The target was the quinol monooxygenase YgiN from Flavobacteriaceae.

Target sequence: MKKTIIAHFNVKEAKTTAFLKITKALVKDSNTEIGCITYRFFKEIDRENNYVIYEKYDNESAIEIHNNSKHFQRFIEAVPALLTKEPIIEIF

Starting nanobody, numbered sequentially along the chain: QVQLVESGGGLVQAGDSLRLSCAASGRTVFIPELGWFRQAPGKERERVASINGIDGSTDYADSVKGRFTISRDNAKRTLYLQMNTLKPEDTAVYYCAARSLLGRLYWGQGTQVTVSS

In silico complex, binder last:
Amino acid sequence: MKKTIIAHFNVKEAKTTAFLKITKALVKDSNTEIGCITYRFFKEIDRENNYVIYEKYDNESAIEIHNNSKHFQRFIEAVPALLTKEPIIEIF
Amino acid sequence: QVQLVESGGGLVQAGDSLRLSCAASGRTVFIPELGWFRQAPGKERERVASINGIDGSTDYADSVKGRFTISRDNAKRTLYLQMNTLKPEDTAVYYCAARSLLGRLYWGQGTQVTVSS
Repeated sequence: MKKTIIAHFNVKEAKTTAFLKITKALVKDSNTEIGCITYRFFKEIDRENNYVIYEKYDNESAIEIHNNSKHFQRFIEAVPALLTKEPIIEIF
Repeated sequence: QVQLVESGGGLVQAGDSLRLSCAASGRTVFIPELGWFRQAPGKERERVASINGIDGSTDYADSVKGRFTISRDNAKRTLYLQMNTLKPEDTAVYYCAARSLLGRLYWGQGTQVTVSS
């Protein structure tokens, strides 16, 4: 079954440029994955330092492929230093 | 928040096998590391086995290598510890643990394993 993931991030103000750079690279590469239907990156208009990644996949196997990818691994290694709190992940 | 619940503990004889389960519930937080720890009476809690949530690689304490196997079922959100050839020295409370992206640890309440001779 198709799966939708919404990931919420709150970013340290001084780290916004670094966050945007690594996240744009993640989005570009994620959209090349066969089982990734969409991978979109948004900023919340009226709440500073809040960002959302909207992801949709063909099935759970596609999510596993994404999670094991080099581009996701690089993101996960870099992003903790850039965040104020744990990301919030919603799966539908 | 993530909630972890262990099951499968009990009283067994040396040489027996036992399989522990750890069910995850609650909000799905990204968990790059999952593991089993144990604490024997009067001793510090020690790591038994871990599994990398990203690439699936595993690591084991020397005392359990070759006897214990960690695994998981992502669809069921469940972590397992298969314990073969149990020894009285394996007697402990076994805890399931998860480490979040920012390093926060989540612990289960533990399940007792008692191995008699």

All structures here were computed, and every effect on binding came from a calculation on the modelled interface, not from an experiment.

The first step, L101K, changed the binder's CDR3, where Leu101 packed against the target's Pro80 and Pro87. It was predicted to diminish binding, so the starting design remained the reference. The variant could not be placed reliably on the target. A charged lysine was probably a poor partner for two nonpolar proline rings.

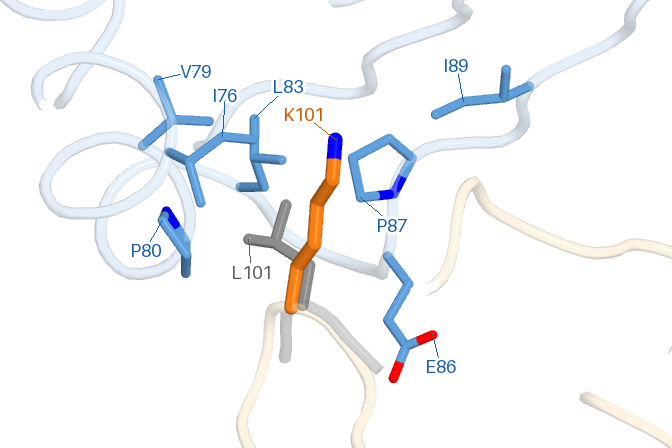
L101K near the target's Pro80 and Pro87, with the old side chain gray, the new one orange and target residues blue. Only one of the repeated predictions is pictured each time, with dashes for its possible hydrogen bonds; the text goes by what most predictions agree on, which may be fewer bonds.

T28R+F30Y altered CDR1. Thr28 only grazed the target's strand residue Ile89, while Phe30 rested on Phe72 and Ile76 in a target helix. The double mutant was expected to be a much stronger binder and became the reference. Arg28 formed a backbone-to-backbone hydrogen bond with Ile89 and lay against Ile89 and Ile91. Tyr30 kept the helix contacts and added the target's Phe9, Pro87 and Ile89. The loop seemed to tie helix and strand together, though neither mutation could be credited alone.

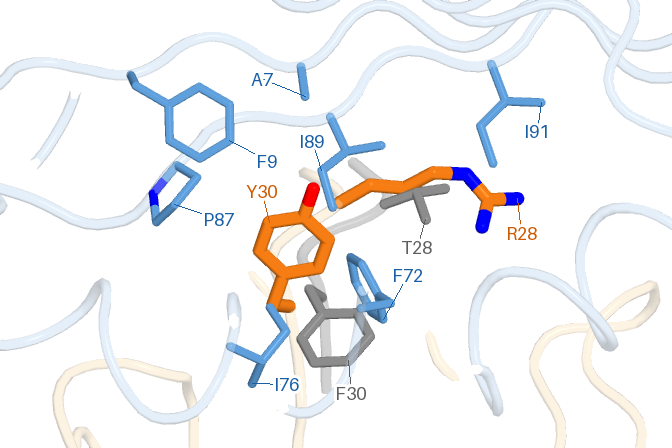
T28R+F30Y with the target's Phe9, Phe72, Ile76, Pro87, Ile89 and Ile91.

In CDR2, I54Q replaced an isoleucine that leaned on the target's Ile76. This variant was predicted to bind worse than the reference. Gln54 met the target's Gln73 instead, and the binder's Tyr30 lost Phe9, Pro87 and Ile89. Giving up a hydrophobic contact here apparently loosened CDR1 as well.

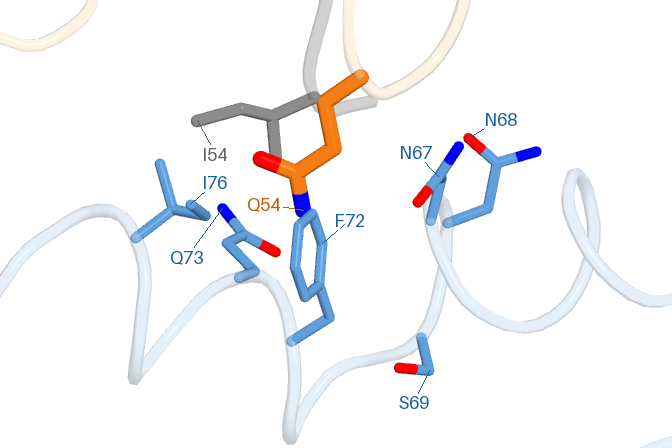
I54Q beside the target's Phe72, Gln73 and Ile76.

Y30R exchanged the tyrosine that sat among the target's Phe9, Phe72, Ile76, Pro87 and Ile89. The mutation was predicted to diminish binding sharply and was dropped. No dependable pose emerged, plausibly because this hydrophobic patch offered nothing to compensate a buried charge.

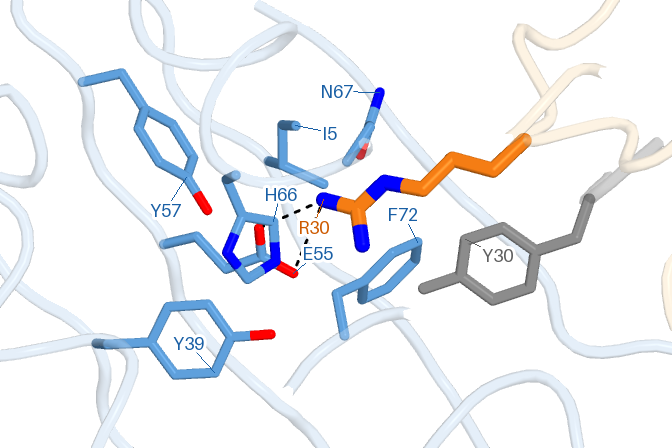
Y30R with the target's Tyr39, Glu55, Tyr57, His66, Asn67 and Phe72.

V29Y+L101F introduced two aromatic rings. In CDR1, Val29 only skimmed the target from Glu86 to Ile89. In CDR3, Leu101 now touched Ile76, Pro80 and Pro87, and its backbone hydrogen-bonded to Glu86. A far weaker binder was expected, and the reference stood. The complex could not be modelled with confidence. Either ring, or both, may have been too bulky.

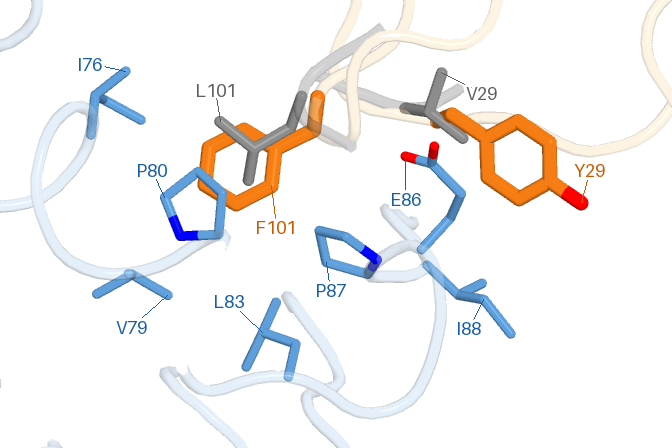
V29Y+L101F near the target's Ile76, Pro80, Glu86, Pro87 and Ile88.

G103Y added a side chain in CDR3, where Gly103 made only faint contact with the target's Glu86. The variant was predicted to bind much worse and was set aside. Tyr103 merely brushed Pro80 and Glu86, which did not explain so large a loss. The loop may have needed a backbone shape that glycine adopts more easily.

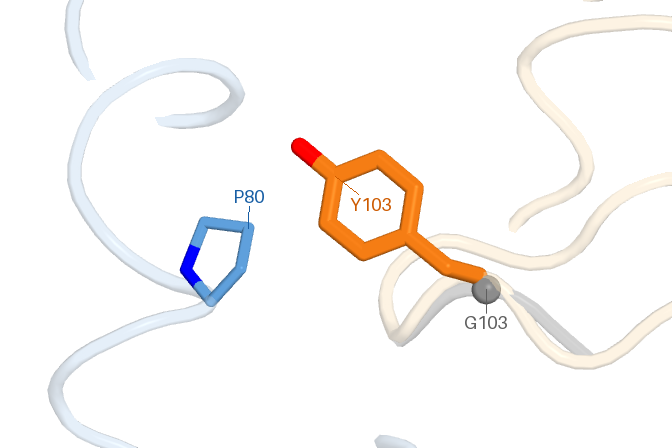
G103Y with the target's Pro80.

With Y30W, a larger ring replaced the tyrosine lying against the target's Phe9, Phe72, Ile76, Pro87 and Ile89. The change was predicted to diminish binding, so tyrosine stayed. Trp30 retained all those partners and also reached the target's Phe75, so lost contacts were not the cause. The indole perhaps fitted the space less comfortably.

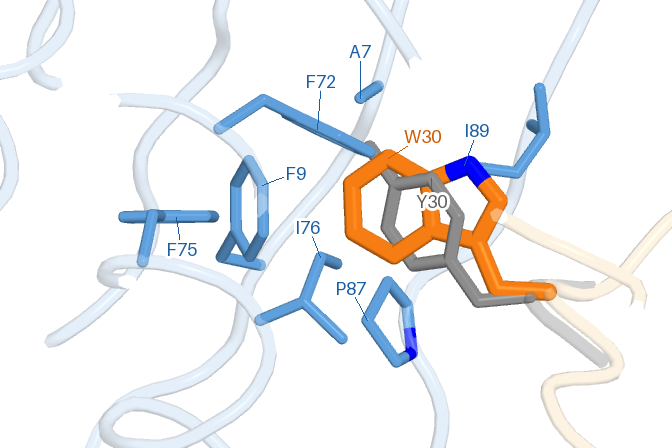
Y30W among the target's Phe9, Phe72, Phe75, Ile76, Pro87 and Ile89.

R27K+Y30N changed two CDR1 residues: Arg27, which rested on the target's Ile88, and Tyr30, which covered the patch around Phe72. This design was expected to be a much weaker binder and was not kept. Its position on the target was uncertain. A small, polar asparagine would probably leave the hydrophobic patch poorly covered, but the lysine may also have contributed.

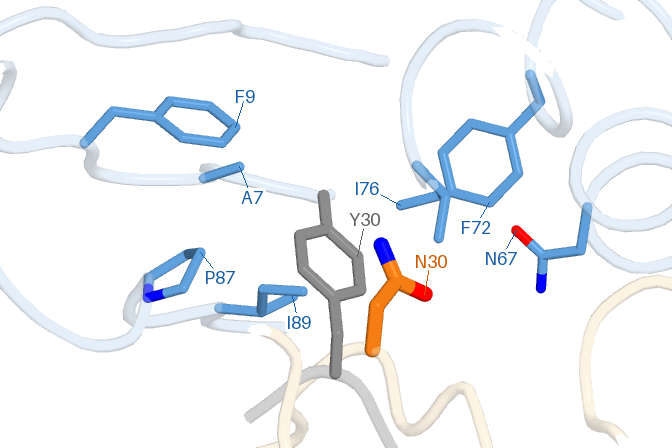
The Y30N mutation with the target's Phe9, Phe72, Ile76, Pro87 and Ile89.

The next step was V29L+L102A. Val29 lay at the fringe of the target's Glu86 to Ile89 stretch. Leu102, in CDR3, packed against Pro80, Lys85 and Glu86, with a backbone hydrogen bond to Glu86. Together the mutations were predicted to diminish binding greatly, leaving the reference unchanged. No trustworthy pose was found. Alanine would remove most of the packing surface at position 102, although its effect could not be separated from that of Leu29.

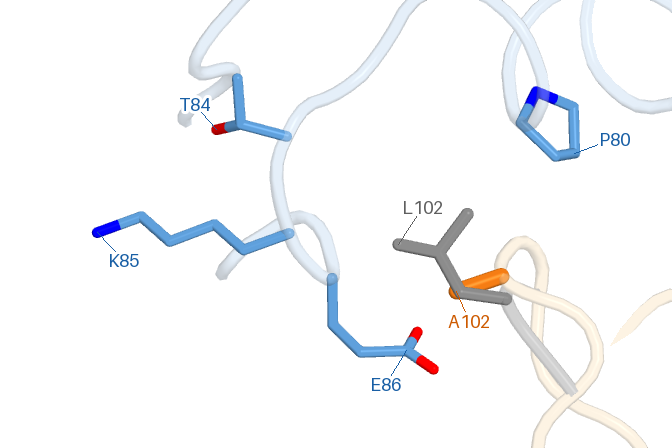
The L102A mutation beside the target's Pro80, Thr84, Lys85 and Glu86.

R28F replaced the arginine that lay along the target's Ile89 and Ile91 and paired with the backbone of Ile89. The variant was predicted to bind far worse, and arginine was retained. Phe28 preserved all of these interactions, but the binder's Tyr30 lost Phe9, Pro87 and Ile89. The rigid ring may have shifted CDR1, suiting its own isoleucine neighbours at the expense of the tyrosine.

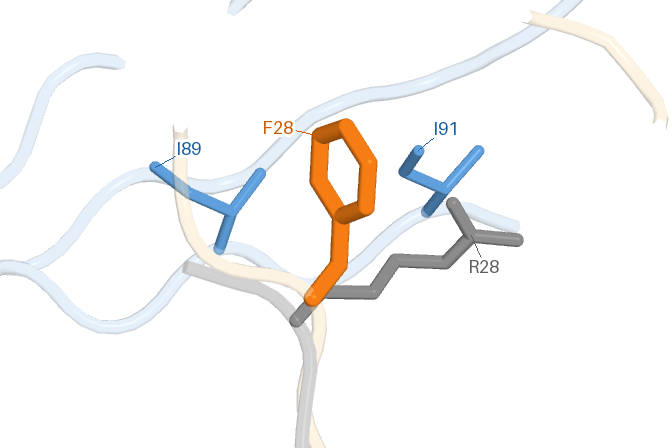
R28F against the target's Ile89 and Ile91.

L101V+G103K made two changes in CDR3. Leu101 contacted the target's Ile76, Pro80 and Pro87 and hydrogen-bonded to Glu86 through its backbone, while Gly103 scarcely reached Glu86. The pair was expected to give a much weaker binder and was discarded. The model yielded no reliable arrangement. Valine may have been too short, or losing glycine may have distorted the loop, as was suspected for G103Y.

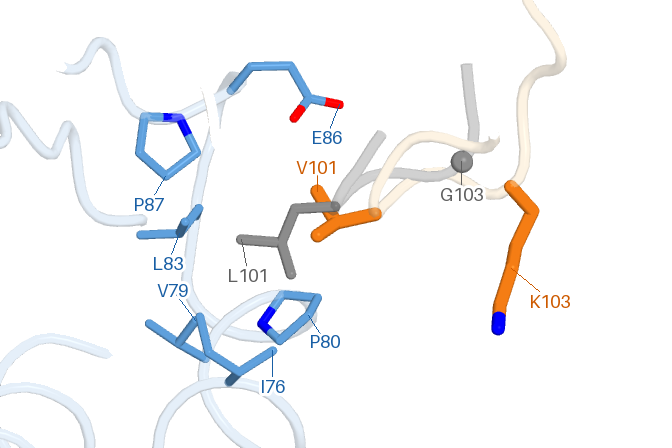
L101V+G103K laid onto the earlier design's pose, near the target's Ile76, Pro80, Glu86 and Pro87.

S100N altered the CDR3 serine that hydrogen-bonded to the target's Glu86. A large drop in binding was predicted, so the reference held. The variant had no well-defined pose. Asparagine can also donate hydrogen bonds, but its longer side chain probably could not match the serine's geometry.

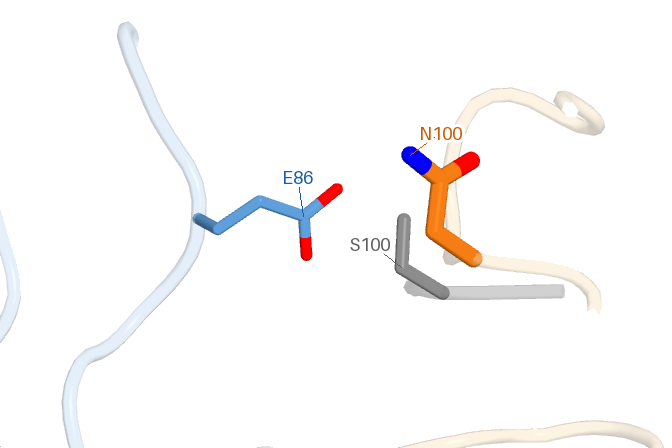
S100N laid onto the earlier design's pose, with the target's Glu86.

In CDR2, D55T replaced an aspartate that only grazed the target's helical residues Asn68 and Gln73. It was predicted to boost binding, and this design became the reference. Thr55 packed against Asn68 and formed a backbone hydrogen bond to it, while the binder's Val29 settled onto Glu86. A neutral side chain, easier to draw out of water than a carboxylate, may have let CDR2 approach the helix more closely.

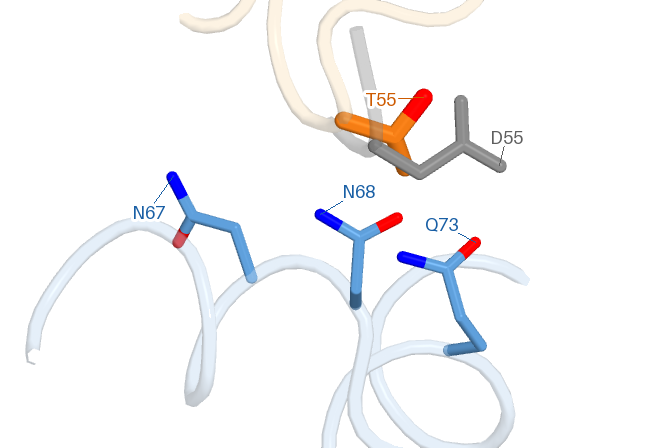
D55T near the target's Asn67, Asn68 and Gln73, with the old binder laid onto the new pose.

R28P put proline in place of the arginine that hydrogen-bonded to the backbone of the target's Ile89 and packed on Ile89 and Ile91. The result was expected to be a far weaker binder and was not carried forward. Pro28 made only glancing contact with Pro87, Ile88 and Ile89, and the hydrogen bond was gone. Proline lacks a backbone NH and restricts the chain, which likely prevented pairing with the strand.

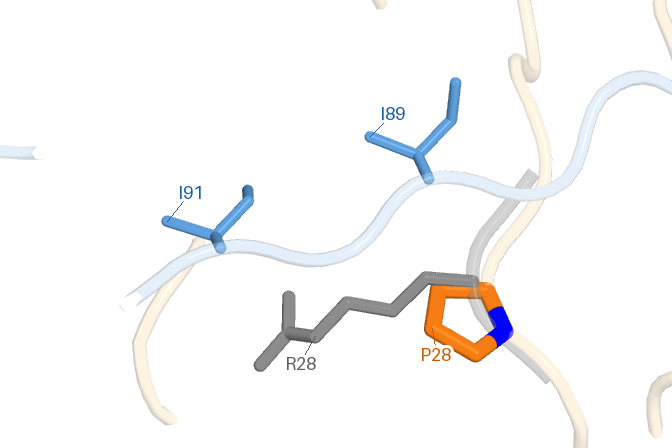
R28P beside the target's Ile89 and Ile91.

I54R returned to Ile54, which in this reference touched the target's Asn67, Phe72 and Ile76 and made a backbone hydrogen bond to Asn67. The mutant was predicted to bind much worse, so isoleucine stayed. Arg54 kept only the packing on Asn67. Elsewhere in the binder, Tyr30 lost Pro87 and Thr55 lost its hydrogen bond to Asn68. As with glutamine, a polar side chain seemed unable to hold the hydrophobic face of the helix.

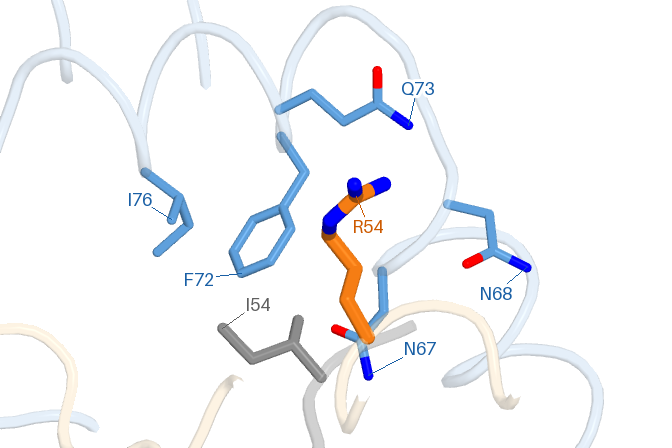
I54R with the target's Asn67, Asn68, Phe72 and Ile76.

V29I added one carbon to the CDR1 valine that now rested on the target's Glu86. This mutation was predicted to boost binding and was taken into the reference. Ile29 had the same partner, so no new contact accounted for the gain. It may have filled the space more snugly while keeping the beta branch of valine.

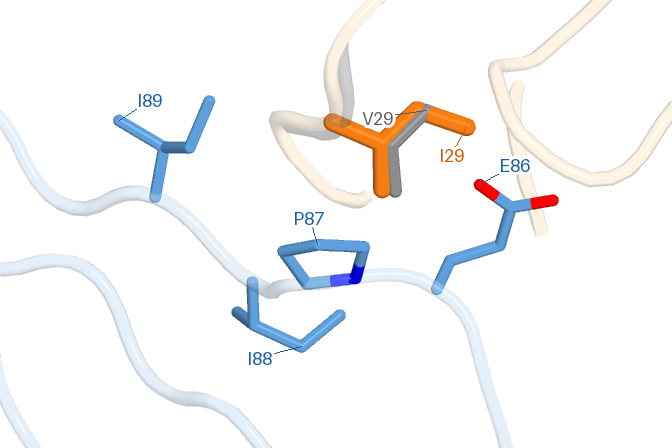
V29I next to the target's Glu86, Pro87, Ile88 and Ile89.

Y30L substituted an aliphatic side chain for the tyrosine, which at this point contacted the target's Phe72, Ile76, Pro87 and Ile89. The variant was predicted to bind worse and was dropped. Leu30 reached only Ile89. Although hydrophobic, leucine was apparently too small to span the gap between helix and strand.

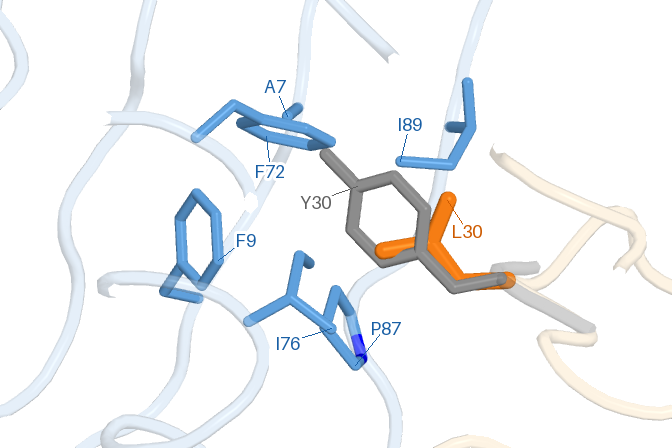
Y30L among the target's Phe72, Ile76, Pro87 and Ile89.

The best design overall carried T28R+V29I+F30Y+D55T. It was expected to be a much stronger binder than the starting nanobody, and its interface was modelled with confidence.

Final sequence: QVQLVESGGGLVQAGDSLRLSCAASGRRIYIPELGWFRQAPGKERERVASINGITGSTDYADSVKGRFTISRDNAKRTLYLQMNTLKPEDTAVYYCAARSLLGRLYWGQGTQVTVSS

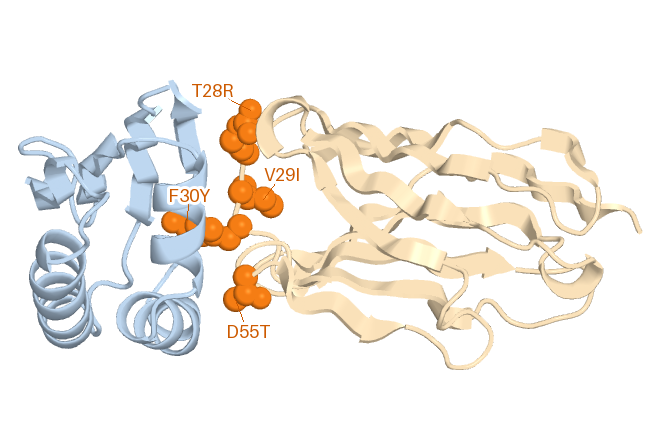
The final complex, with the target pale blue, the binder pale orange and the side chains that differ from the start as orange spheres.

The predictions favored a binder that covered the target's hydrophobic surface around Phe72, Ile76, Pro80, Pro87 and Ile89, with hydrogen bonds at its edges. In CDR1, tyrosine suited the central position 30 better than tryptophan, leucine or arginine. Arg28 paired with the backbone of the target's Ile89 and lay along Ile91, flanked by Arg27 on Ile88 and Ile29 on Glu86. In CDR2, the models preferred hydrophobic isoleucine at 54 against the target's helix and neutral threonine at 55 beside Asn68. In CDR3, they favored keeping Ser100, Leu101 and Leu102, which all hydrogen-bonded to the target's Glu86, with the leucines covering Pro80 and a glycine following at 103.

The predictions argued against charged side chains at binder positions 30, 54 and 101, glutamine at 54, proline or phenylalanine at 28, asparagine at 100 and tyrosine at 103. Keeping or adding local contacts did not ensure better predicted binding, and several unfavorable mutations also pulled Tyr30 away from its partners on the target.